Interviewer: The target is a HIRAN domain-containing protein from Pelagibacterium luteolum: MAFAAGGAAPAFASTVRSARSWEMATYVCNTDNCALPPVAGANLTLSPDPSRAYDTQSVLLEHNGQKLGYLPRHIGHLVSGMLSLGIPIEAQVRRVRTAPRLKIDIALKASA

The starting nanobody, numbered sequentially along its chain, is: EVQLVESGGGLVQAGGSLRLSCVASGISSLSEFMAWYRQPPGNERDWVATIAFSFTFYADSVKGRFTVSRDNAKNTLYLQMNSLEPEDTATYYCWDFVKSIWGQGTLVTVSS

In silico complex, binder last:
């Protein structure tokens, strides 16, 4: 299973048979106002957020209608572009650590 | 060890064209998710173009003038830059989203 970003250097799932699917490890940025952290395995909603002044290609992550935070900038640029083309992308929580600070590791999965 | 190496930069007059290349070395190939970024003198690195599977998308400032493509047989990512303007002056970098690696950069200078 491949992971990237957030200081981890994970193996990548760079070769995908027939369906041209992939998985990318990343994490949630800007979690300071997250009151109700998700659990591992939770599926997250990805919502482009062009209203952010200095990053109009940002992607908001939500769980059960609650804002968790945003994708890292470079990952947001990729995901925002893919979503605008109608490419389905799934986001799932892999690990949550609450001390000393909230850290939410996630996987992004896409098929084309 | 995988390295990304950009080439094709140089000095060009406004209205001119350049084609940049990014080659992956070692035993790995370019991932399905690649991008070009650029860093104008004294500024932060800005997103230019992305290729994801067969889909391409571009920053508004370069739409219609720049084309990203790749040749998997040559393991090479390209950026064709037409109708260059002085504002396109920057160091151009390729980025592999899956491996989370940058190239060394290639300088493009557009004179009026």
């Amino acid at each position: 299973m491949a992971f990237a970003a957030g200081g981890a250097a994970p193996a990548f799932a760079s070769t995908v048979r027939s369906a041209r699917s992939w998985e990318m490890a990343t994490y949630v940025c800007n979690t300071d106002n997250c009151a109700l952290p998700p659990v591992a395995g939770a599926n997250l909603t990805l919502s482009p957020d062009p209203s952010r002044a200095y990053d109009t290609q940002s992607v908001l992550l939500e769980h059960n209608g609650q804002k968790l935070g945003y994708l890292p900038r470079h990952i947001g640029h990729l995901v925002s572009g893919m979503l605008s083309l109608g490419i389905p992308i799934e986001a799932q929580v892999r690990r949550v650590r609450t001390a000393p600070r909230l850290k939410i590791d996630i996987a992004l999965k896409a098929s084309a | 060890e995988v390295q990304l190496v950009e080439s094709g930069g140089g000095l060009v007059q406004a209205g001119g064209s350049l084609r940049l290349s990014c080659v992956a070395s070692g035993i790995s190939s370019l991932s399905e998710f690649m991008a070009w970024y650029r860093q104008p003198p004294g500024n932060e690195r800005d997103w230019v173009a992305t290729i994801a599977f067969s889909f391409t998308f571009y920053a508004d400032s370069v739409k219609g003038r720049f084309t990203v493509s790749r040749d998997n047989a040559k393991n090479t990512l390209y950026l064709q830059m037409n109708s260059l303007e002085p504002e396109d002056t920057a160091t151009y970098y390729c980025w592999d989203f899956v491996k989370s690696i940058w190239g060394q950069g290639t300088l493009v200078t557009v004179s009026s």

Designer: Every structure and every effect on binding here comes from computation, not from experiment.

Interviewer: The first design changes the binder's Phe57 to Tyr in CDR2 and Ser100 to Lys in CDR3. What happens?

Designer: The starting nanobody has no reliable placement on the target, so neither old residue has known contacts. Computed binding stays about level. The variant is just as hard to place, and the start remains the running best.

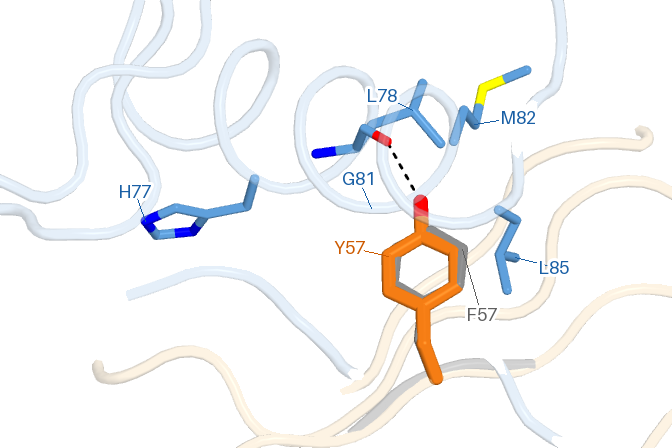
Phe57 to Tyr near target Leu78 and Met82, with the old binder overlaid on the new pose, the old side chain gray, the new one orange and target residues blue. Here and below, any dashes link polar atoms that lie close in one sampled model; only those that persist from model to model count as bonds in the text.

Interviewer: What about Ala52 to Trp in CDR2, with Phe97 to Val in CDR3?

Designer: Again there are no earlier contacts to go on. Computed binding goes up, and this becomes the running best. The nanobody now settles into place, with Trp52 against the target's Ser21, Trp22, Met82, Ile87 and Ala110 through Ala112, and Val97 against its Leu78. The broad indole ring plausibly provides an anchor, though either change could contribute.

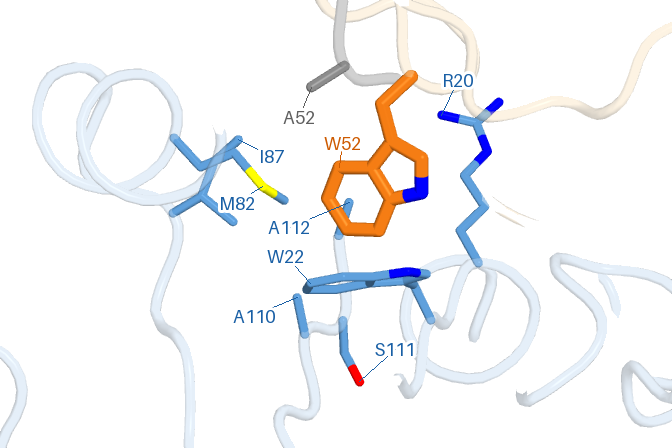
Ala52 to Trp among target Trp22, Met82 and Ile87.

Interviewer: Next are Phe33 to Val in CDR1 and Ala59 to Asn in CDR2.

Designer: Phe33 rests on the target's Trp22, Leu78 and Met82, while Ala59 grazes its Gln57. Computed binding drops, so both changes are discarded. Val33 reaches only Trp22, and Asn59 adds nothing. Despite some gains elsewhere, the binder's Phe57 also loses target Gly81. Valine is probably too small to cover this hydrophobic patch.

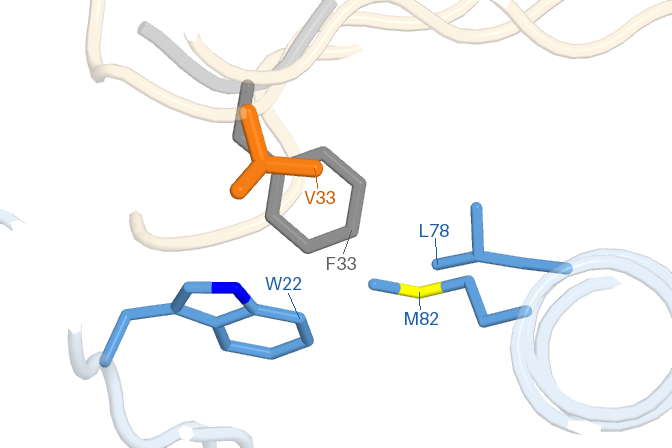
Phe33 to Val beside target Trp22, Leu78 and Met82.

Interviewer: And Trp52 to Glu, with Val98 to Tyr in CDR3?

Designer: Trp52 spans the target's strand residues, Met82 and Ile87; Val98 has no consistent partner. Computed binding falls sharply, and the running best stands. No dependable pose remains, likely because a small charged group replaces a large ring on a mostly nonpolar surface.

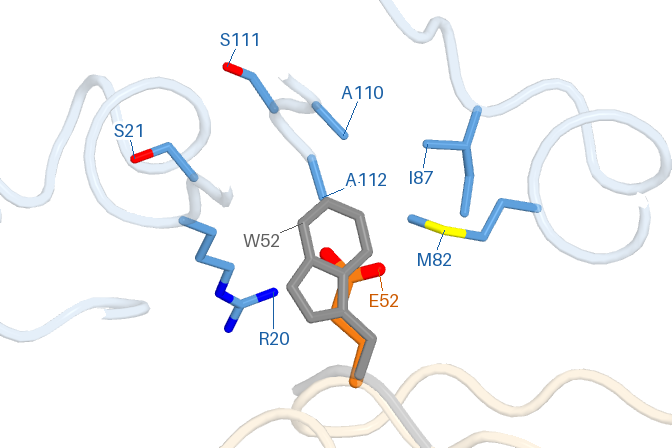
Trp52 to Glu, overlaid on the earlier pose near target Met82 and Ile87.

Interviewer: How do Glu32 to Asp in CDR1 and Phe57 to Met fare?

Designer: Glu32 makes no lasting contact, and Phe57 lies on Gly81, Met82 and Leu85 of a target helix. Computed binding rises a great deal, making this the running best. Asp32 still has no partner, and Met57 touches the same three residues, so the contacts don't explain the gain. Flexible methionine may fit the helix more closely than a rigid ring.

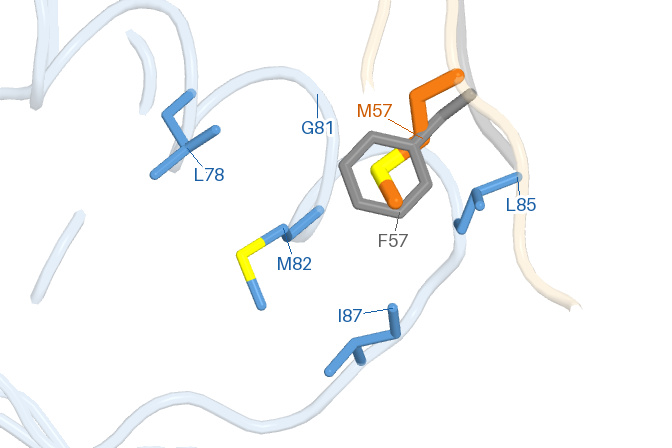
Phe57 to Met against target Gly81, Met82 and Leu85.

Interviewer: Suppose we change Trp52 to Ile and, also in CDR2, Thr56 to Ile.

Designer: Trp52 holds its broad patch, and Thr56 just brushes target Leu85. There is a large fall in computed binding, and neither change is kept. The binder cannot be placed reliably. Isoleucine is hydrophobic but much smaller than tryptophan, which suggests that greasiness alone is insufficient at 52.

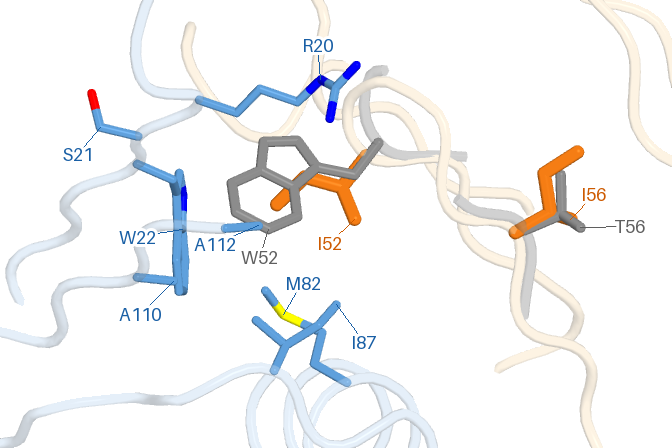
Trp52 to Ile and Thr56 to Ile, overlaid on the earlier pose near target Trp22 and Ile87.

Interviewer: What of Trp52 to His, with Val98 to Ser?

Designer: Trp52 has the same partners, and Val98 now skims target Trp22. Computed binding goes far down, leaving the running best in place. The pose becomes uncertain. Histidine keeps a ring, but it is probably too small and polar to bridge the strands and helix.

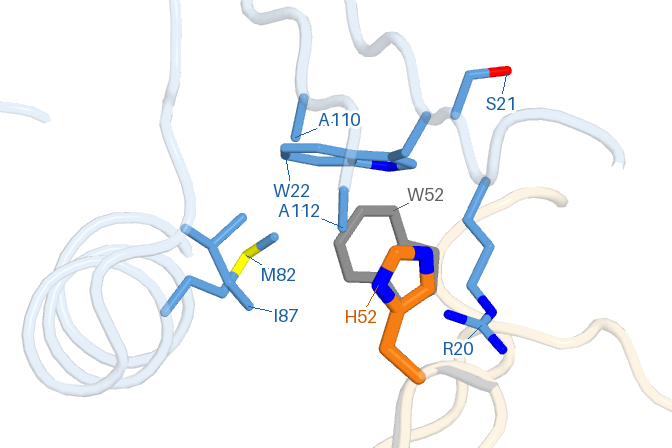
Trp52 to His, overlaid on the earlier pose near target Trp22, Met82 and Ile87.

Interviewer: Then come Phe53 to Gly in CDR2 and Ser100 to Glu.

Designer: Phe53 leans on target Arg20, while Ser100 has no steady contact. Computed binding goes up, and both changes enter the running best. Gly53 hardly touches Arg20, but the binder's Asp32 now forms a salt bridge with it, and Glu100 packs against target Met24. Removing the ring may make room for that charge pair, though the two changes aren't separated.

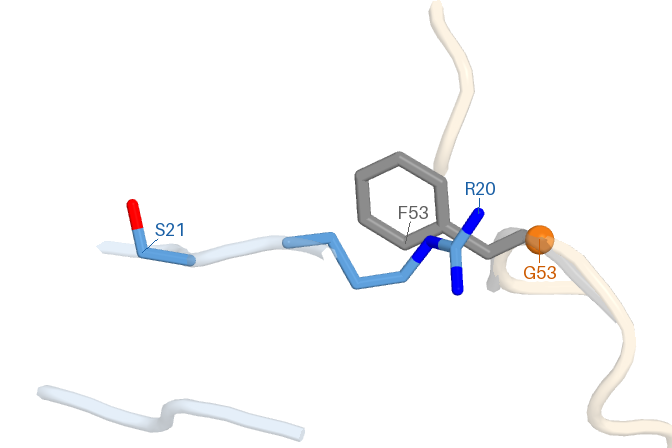
Phe53 to Gly beside target Arg20 and Ser21.

Interviewer: What follows from Met57 to Asn and Val97 to Tyr?

Designer: Met57 covers the target's Gly81, Met82 and Leu85, and Val97 sits against its Trp22 and Leu78. Computed binding plunges, so the design is dropped. It has no trustworthy pose. Asparagine may be too polar for the helix face, tyrosine may crowd the space at 97, or both.

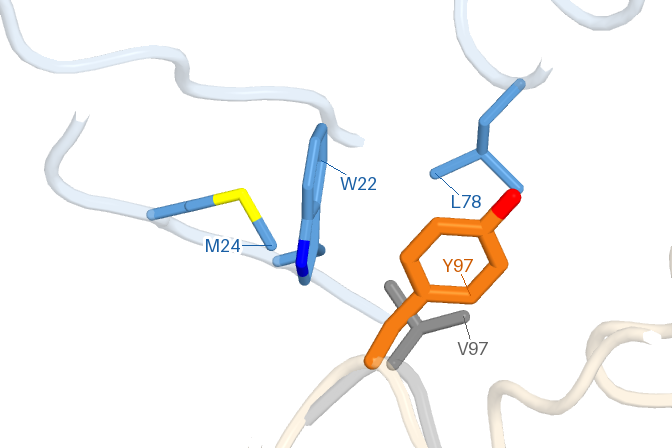
Val97 to Tyr, overlaid on the earlier pose near target Trp22, Met24 and Leu78.

Interviewer: How about Phe33 to Pro, with Thr50 to Lys in CDR2?

Designer: Both old residues contact target Leu78, and Phe33 also meets Trp22 and Met82. Computed binding is much lower, and the running best holds. The placement is lost. Proline removes a ring and restricts the backbone, while lysine could bury a charge; either might be responsible.

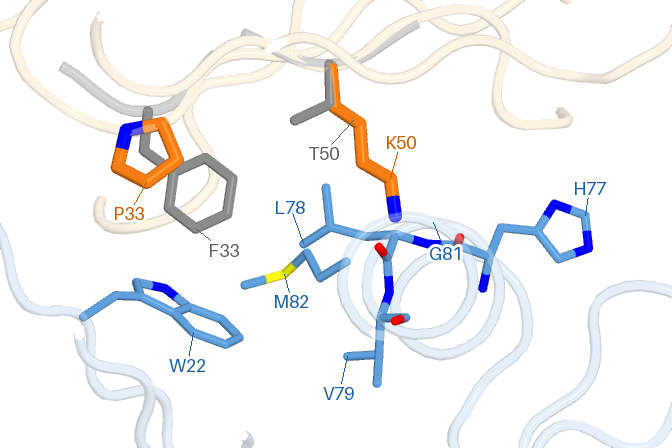
Phe33 to Pro and Thr50 to Lys, overlaid on the earlier pose near target Trp22, Leu78 and Met82.

Interviewer: Now take Gly53 to Arg and Met57 to Phe.

Designer: Gly53 lightly touches target Arg20, and Met57 lies along the helix. Computed binding goes down steeply, so neither is retained. Arg53 reaches target Ala19 and hydrogen-bonds to the Arg20 backbone, and Phe57 keeps methionine's partners. However, Asp32 loses its salt bridge, framework Trp47 its backbone hydrogen bond to target His77, and Trp52 its contact with Ser111. The added bulk may shift the binder.

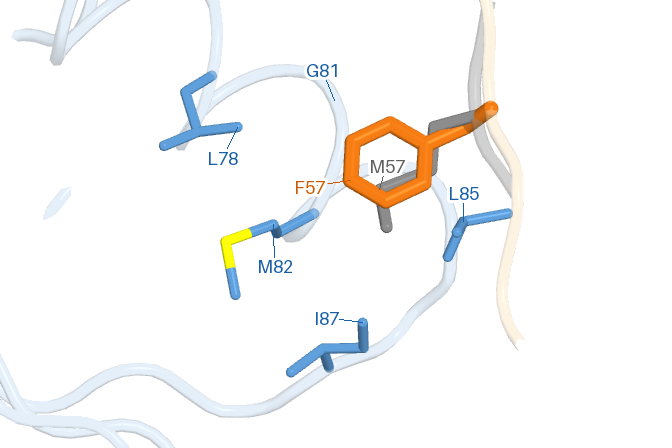
Met57 to Phe against target Gly81, Met82 and Leu85.

Interviewer: What do Ser54 to Thr in CDR2 and Trp95 to Met in CDR3 do?

Designer: Ser54 grazes target Arg20, and Trp95 packs against target Met24 and His74. Computed binding declines, and the running best stays. Thr54 behaves like serine, but Met95 only brushes His74. The Trp47 hydrogen bond and Thr50's contact with Leu78 also vanish, suggesting that the large ring helps seat this side.

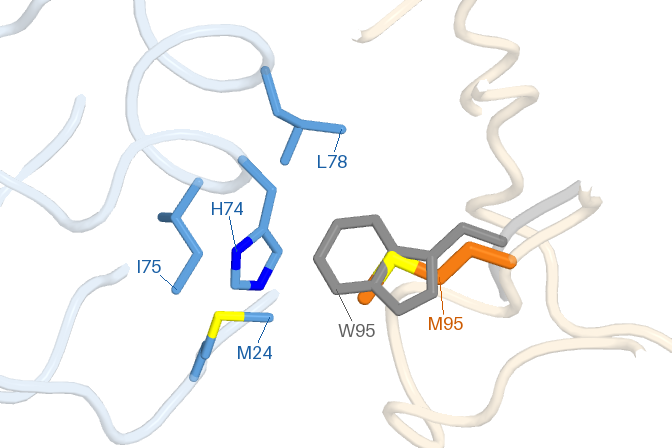
Trp95 to Met near target Met24 and His74.

Interviewer: And Phe55 to Tyr with Thr56 to Val, both in CDR2?

Designer: Phe55 rests on target Ile87 and Ala112, and Thr56 skims Leu85. Computed binding is essentially unchanged, so the running best is kept. Both replacements hold the same contacts, though Trp52 loses Ser111. These positions seem to tolerate similar shapes.

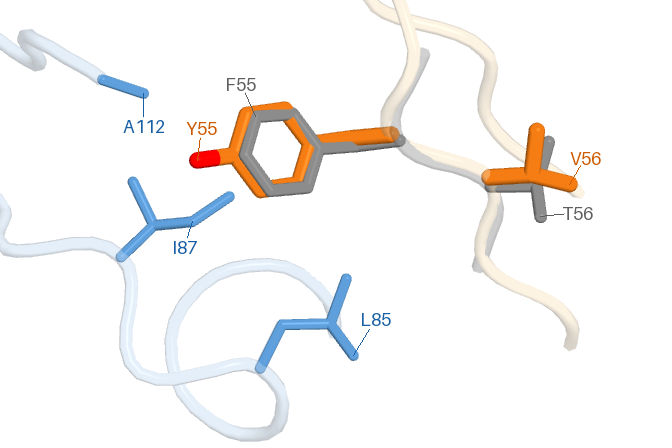
Phe55 to Tyr and Thr56 to Val near target Leu85, Ile87 and Ala112.

Interviewer: What happens with Trp52 to Phe and Gly53 to Arg?

Designer: Trp52's patch now includes target Arg20, which Gly53 barely reaches. Computed binding drops heavily, and the design is set aside. No credible pose survives. Arg53 retained one in its earlier pairing, so the smaller ring at 52 is a likely contributor.

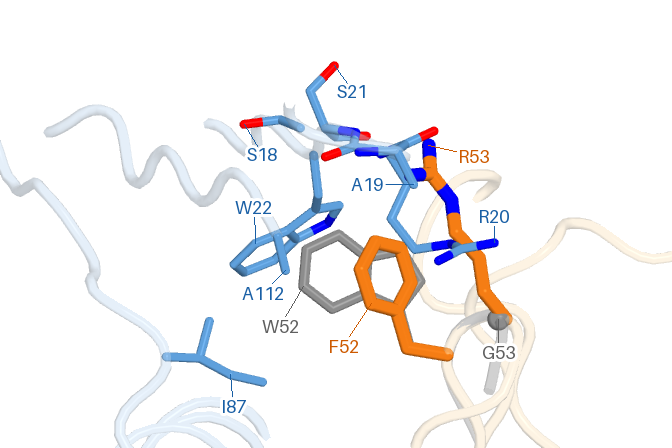
Trp52 to Phe and Gly53 to Arg, overlaid on the earlier pose near target Arg20, Trp22 and Ile87.

Interviewer: Consider Asp32 to Tyr and Ala59 to Lys.

Designer: Asp32 pairs with target Arg20, and Ala59 grazes target Gln57. Down goes computed binding, and the running best remains. Tyr32 packs on Arg20 and hydrogen-bonds to the Ser21 backbone, while Lys59 hydrogen-bonds to Gln57. These apparently don't repay the loss of the salt bridge and of Trp52's contact with Ser21.

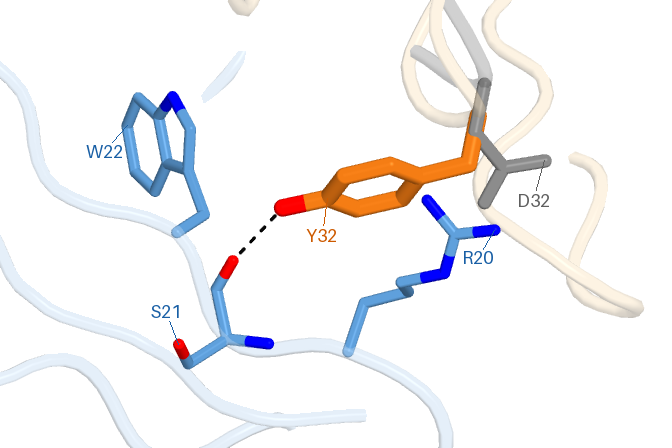
Asp32 to Tyr beside target Arg20, Ser21 and Trp22.

Interviewer: What about Asp32 to Leu, with Glu100 to Tyr?

Designer: Asp32 has its salt bridge, and Glu100 lies against target Met24. Computed binding decreases, so both are dropped. Leu32 finds no partner. Tyr100 keeps Met24 and adds a hydrogen bond to target His74, and Trp95 gains Leu78. Again, the missing charge pair is the likely cost.

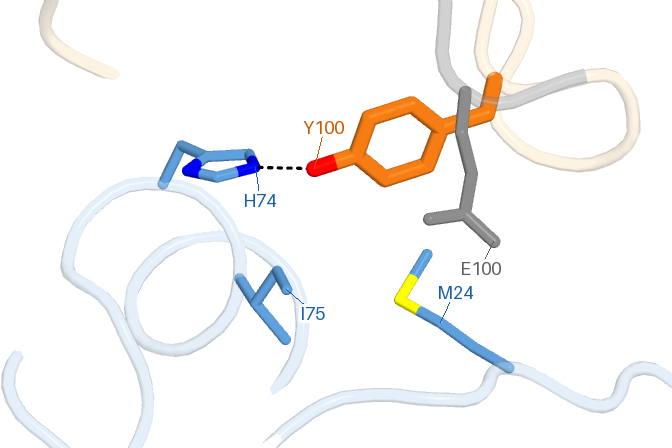
Glu100 to Tyr near target Met24 and His74.

Interviewer: How do Thr50 to Val and Ser54 to Trp turn out?

Designer: Thr50 contacts target Leu78, and Ser54 brushes Arg20. Computed binding falls a long way, and the running best stands. Val50 keeps Leu78, Trp54 reaches target Arg17, and Asp32 adds packing on Arg20. Yet Trp47 lets go of His77, and Trp52 of Ile87. The bulky ring may tilt the binder away from its central contacts.

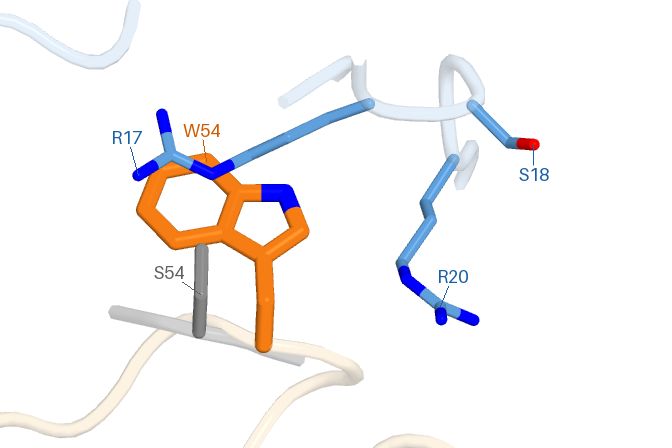
Ser54 to Trp near target Arg17, Ser18 and Arg20.

Interviewer: And Gly53 to His, with Val97 to Ile?

Designer: Gly53 just touches target Arg20, while Val97 meets Trp22 and Leu78. The loss in computed binding is large, and neither change is kept. His53 packs on Arg20, Ile97 keeps valine's partners, and Trp95 gains Leu78, but the Asp32 salt bridge and Trp47 hydrogen bond disappear. That echoes Arg53, pointing to crowding at 53, although Ile97 may contribute.

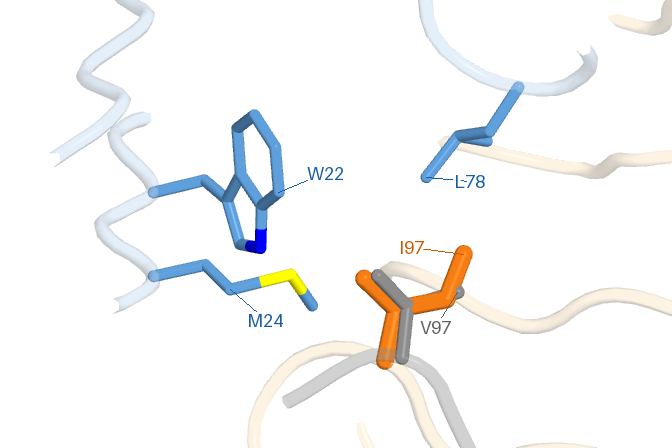
Val97 to Ile beside target Trp22, Met24 and Leu78.

Interviewer: What comes of Trp52 to His and Met57 to Leu?

Designer: Trp52 covers its wide patch and shares target Met82 with Met57, which also touches Gly81 and Leu85. Computed binding goes down sharply, and the design is not adopted. Its pose is unresolved, as with every replacement of Trp52, so little can be inferred about leucine.

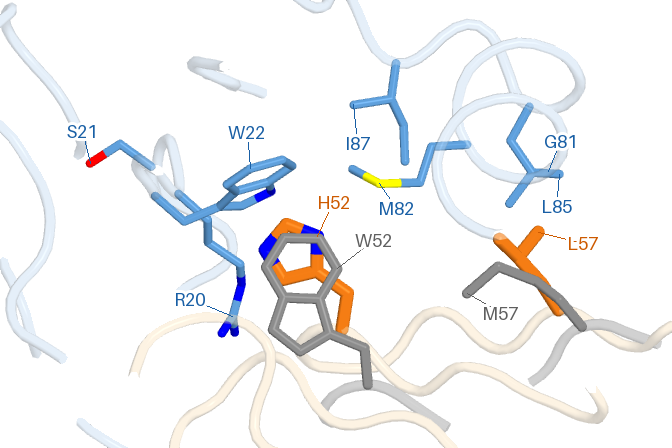
Trp52 to His and Met57 to Leu, overlaid on the earlier pose near target Trp22, Met82 and Leu85.

Interviewer: Which design is best overall?

Designer: The one combining Glu32 to Asp, Ala52 to Trp, Phe53 to Gly, Phe57 to Met, Phe97 to Val and Ser100 to Glu. Its computed binding is far above the start's, and its interface is confidently predicted. Its sequence is: EVQLVESGGGLVQAGGSLRLSCVASGISSLSDFMAWYRQPPGNERDWVATIWGSFTMYADSVKGRFTVSRDNAKNTLYLQMNSLEPEDTATYYCWDVVKEIWGQGTLVTVSS

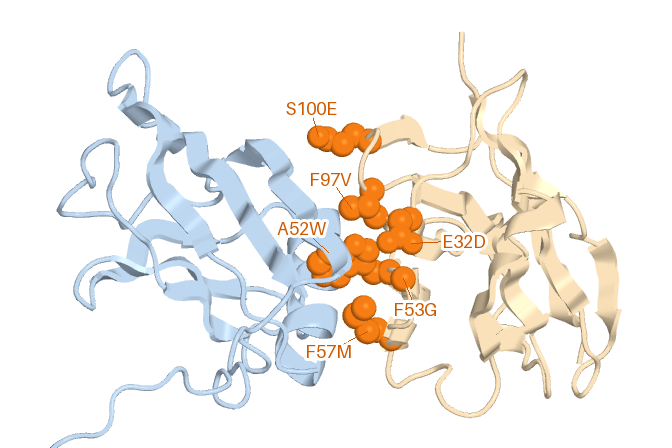
The whole final complex, with the target pale blue, the binder pale orange and side chains that differ from the start as orange spheres.

Interviewer: So what does this target want from a binder?

Designer: The predictions favor close hydrophobic packing around the target's Trp22, Leu78, Met82, Leu85 and Ile87. On the binder, that means tryptophan at 52, phenylalanine at 33, methionine at 57, compact Thr50 and Val97, and an aromatic ring at 55. Trp95 and Glu100 cover target Met24, while Asp32 pairs with target Arg20, apparently helped by glycine at 53.

The unchanged framework contributes too: Glu44 and Asp46 form salt bridges with target Arg73, Tyr37 and Trp102 meet His74, and Trp47 holds His77.

The predictions argue against shrinking 33, 52 or 95, removing the acid at 32, adding bulk at 53, 54 or 97, or placing charge in the hydrophobic center. Because changes come in pairs, these individual preferences remain inferences.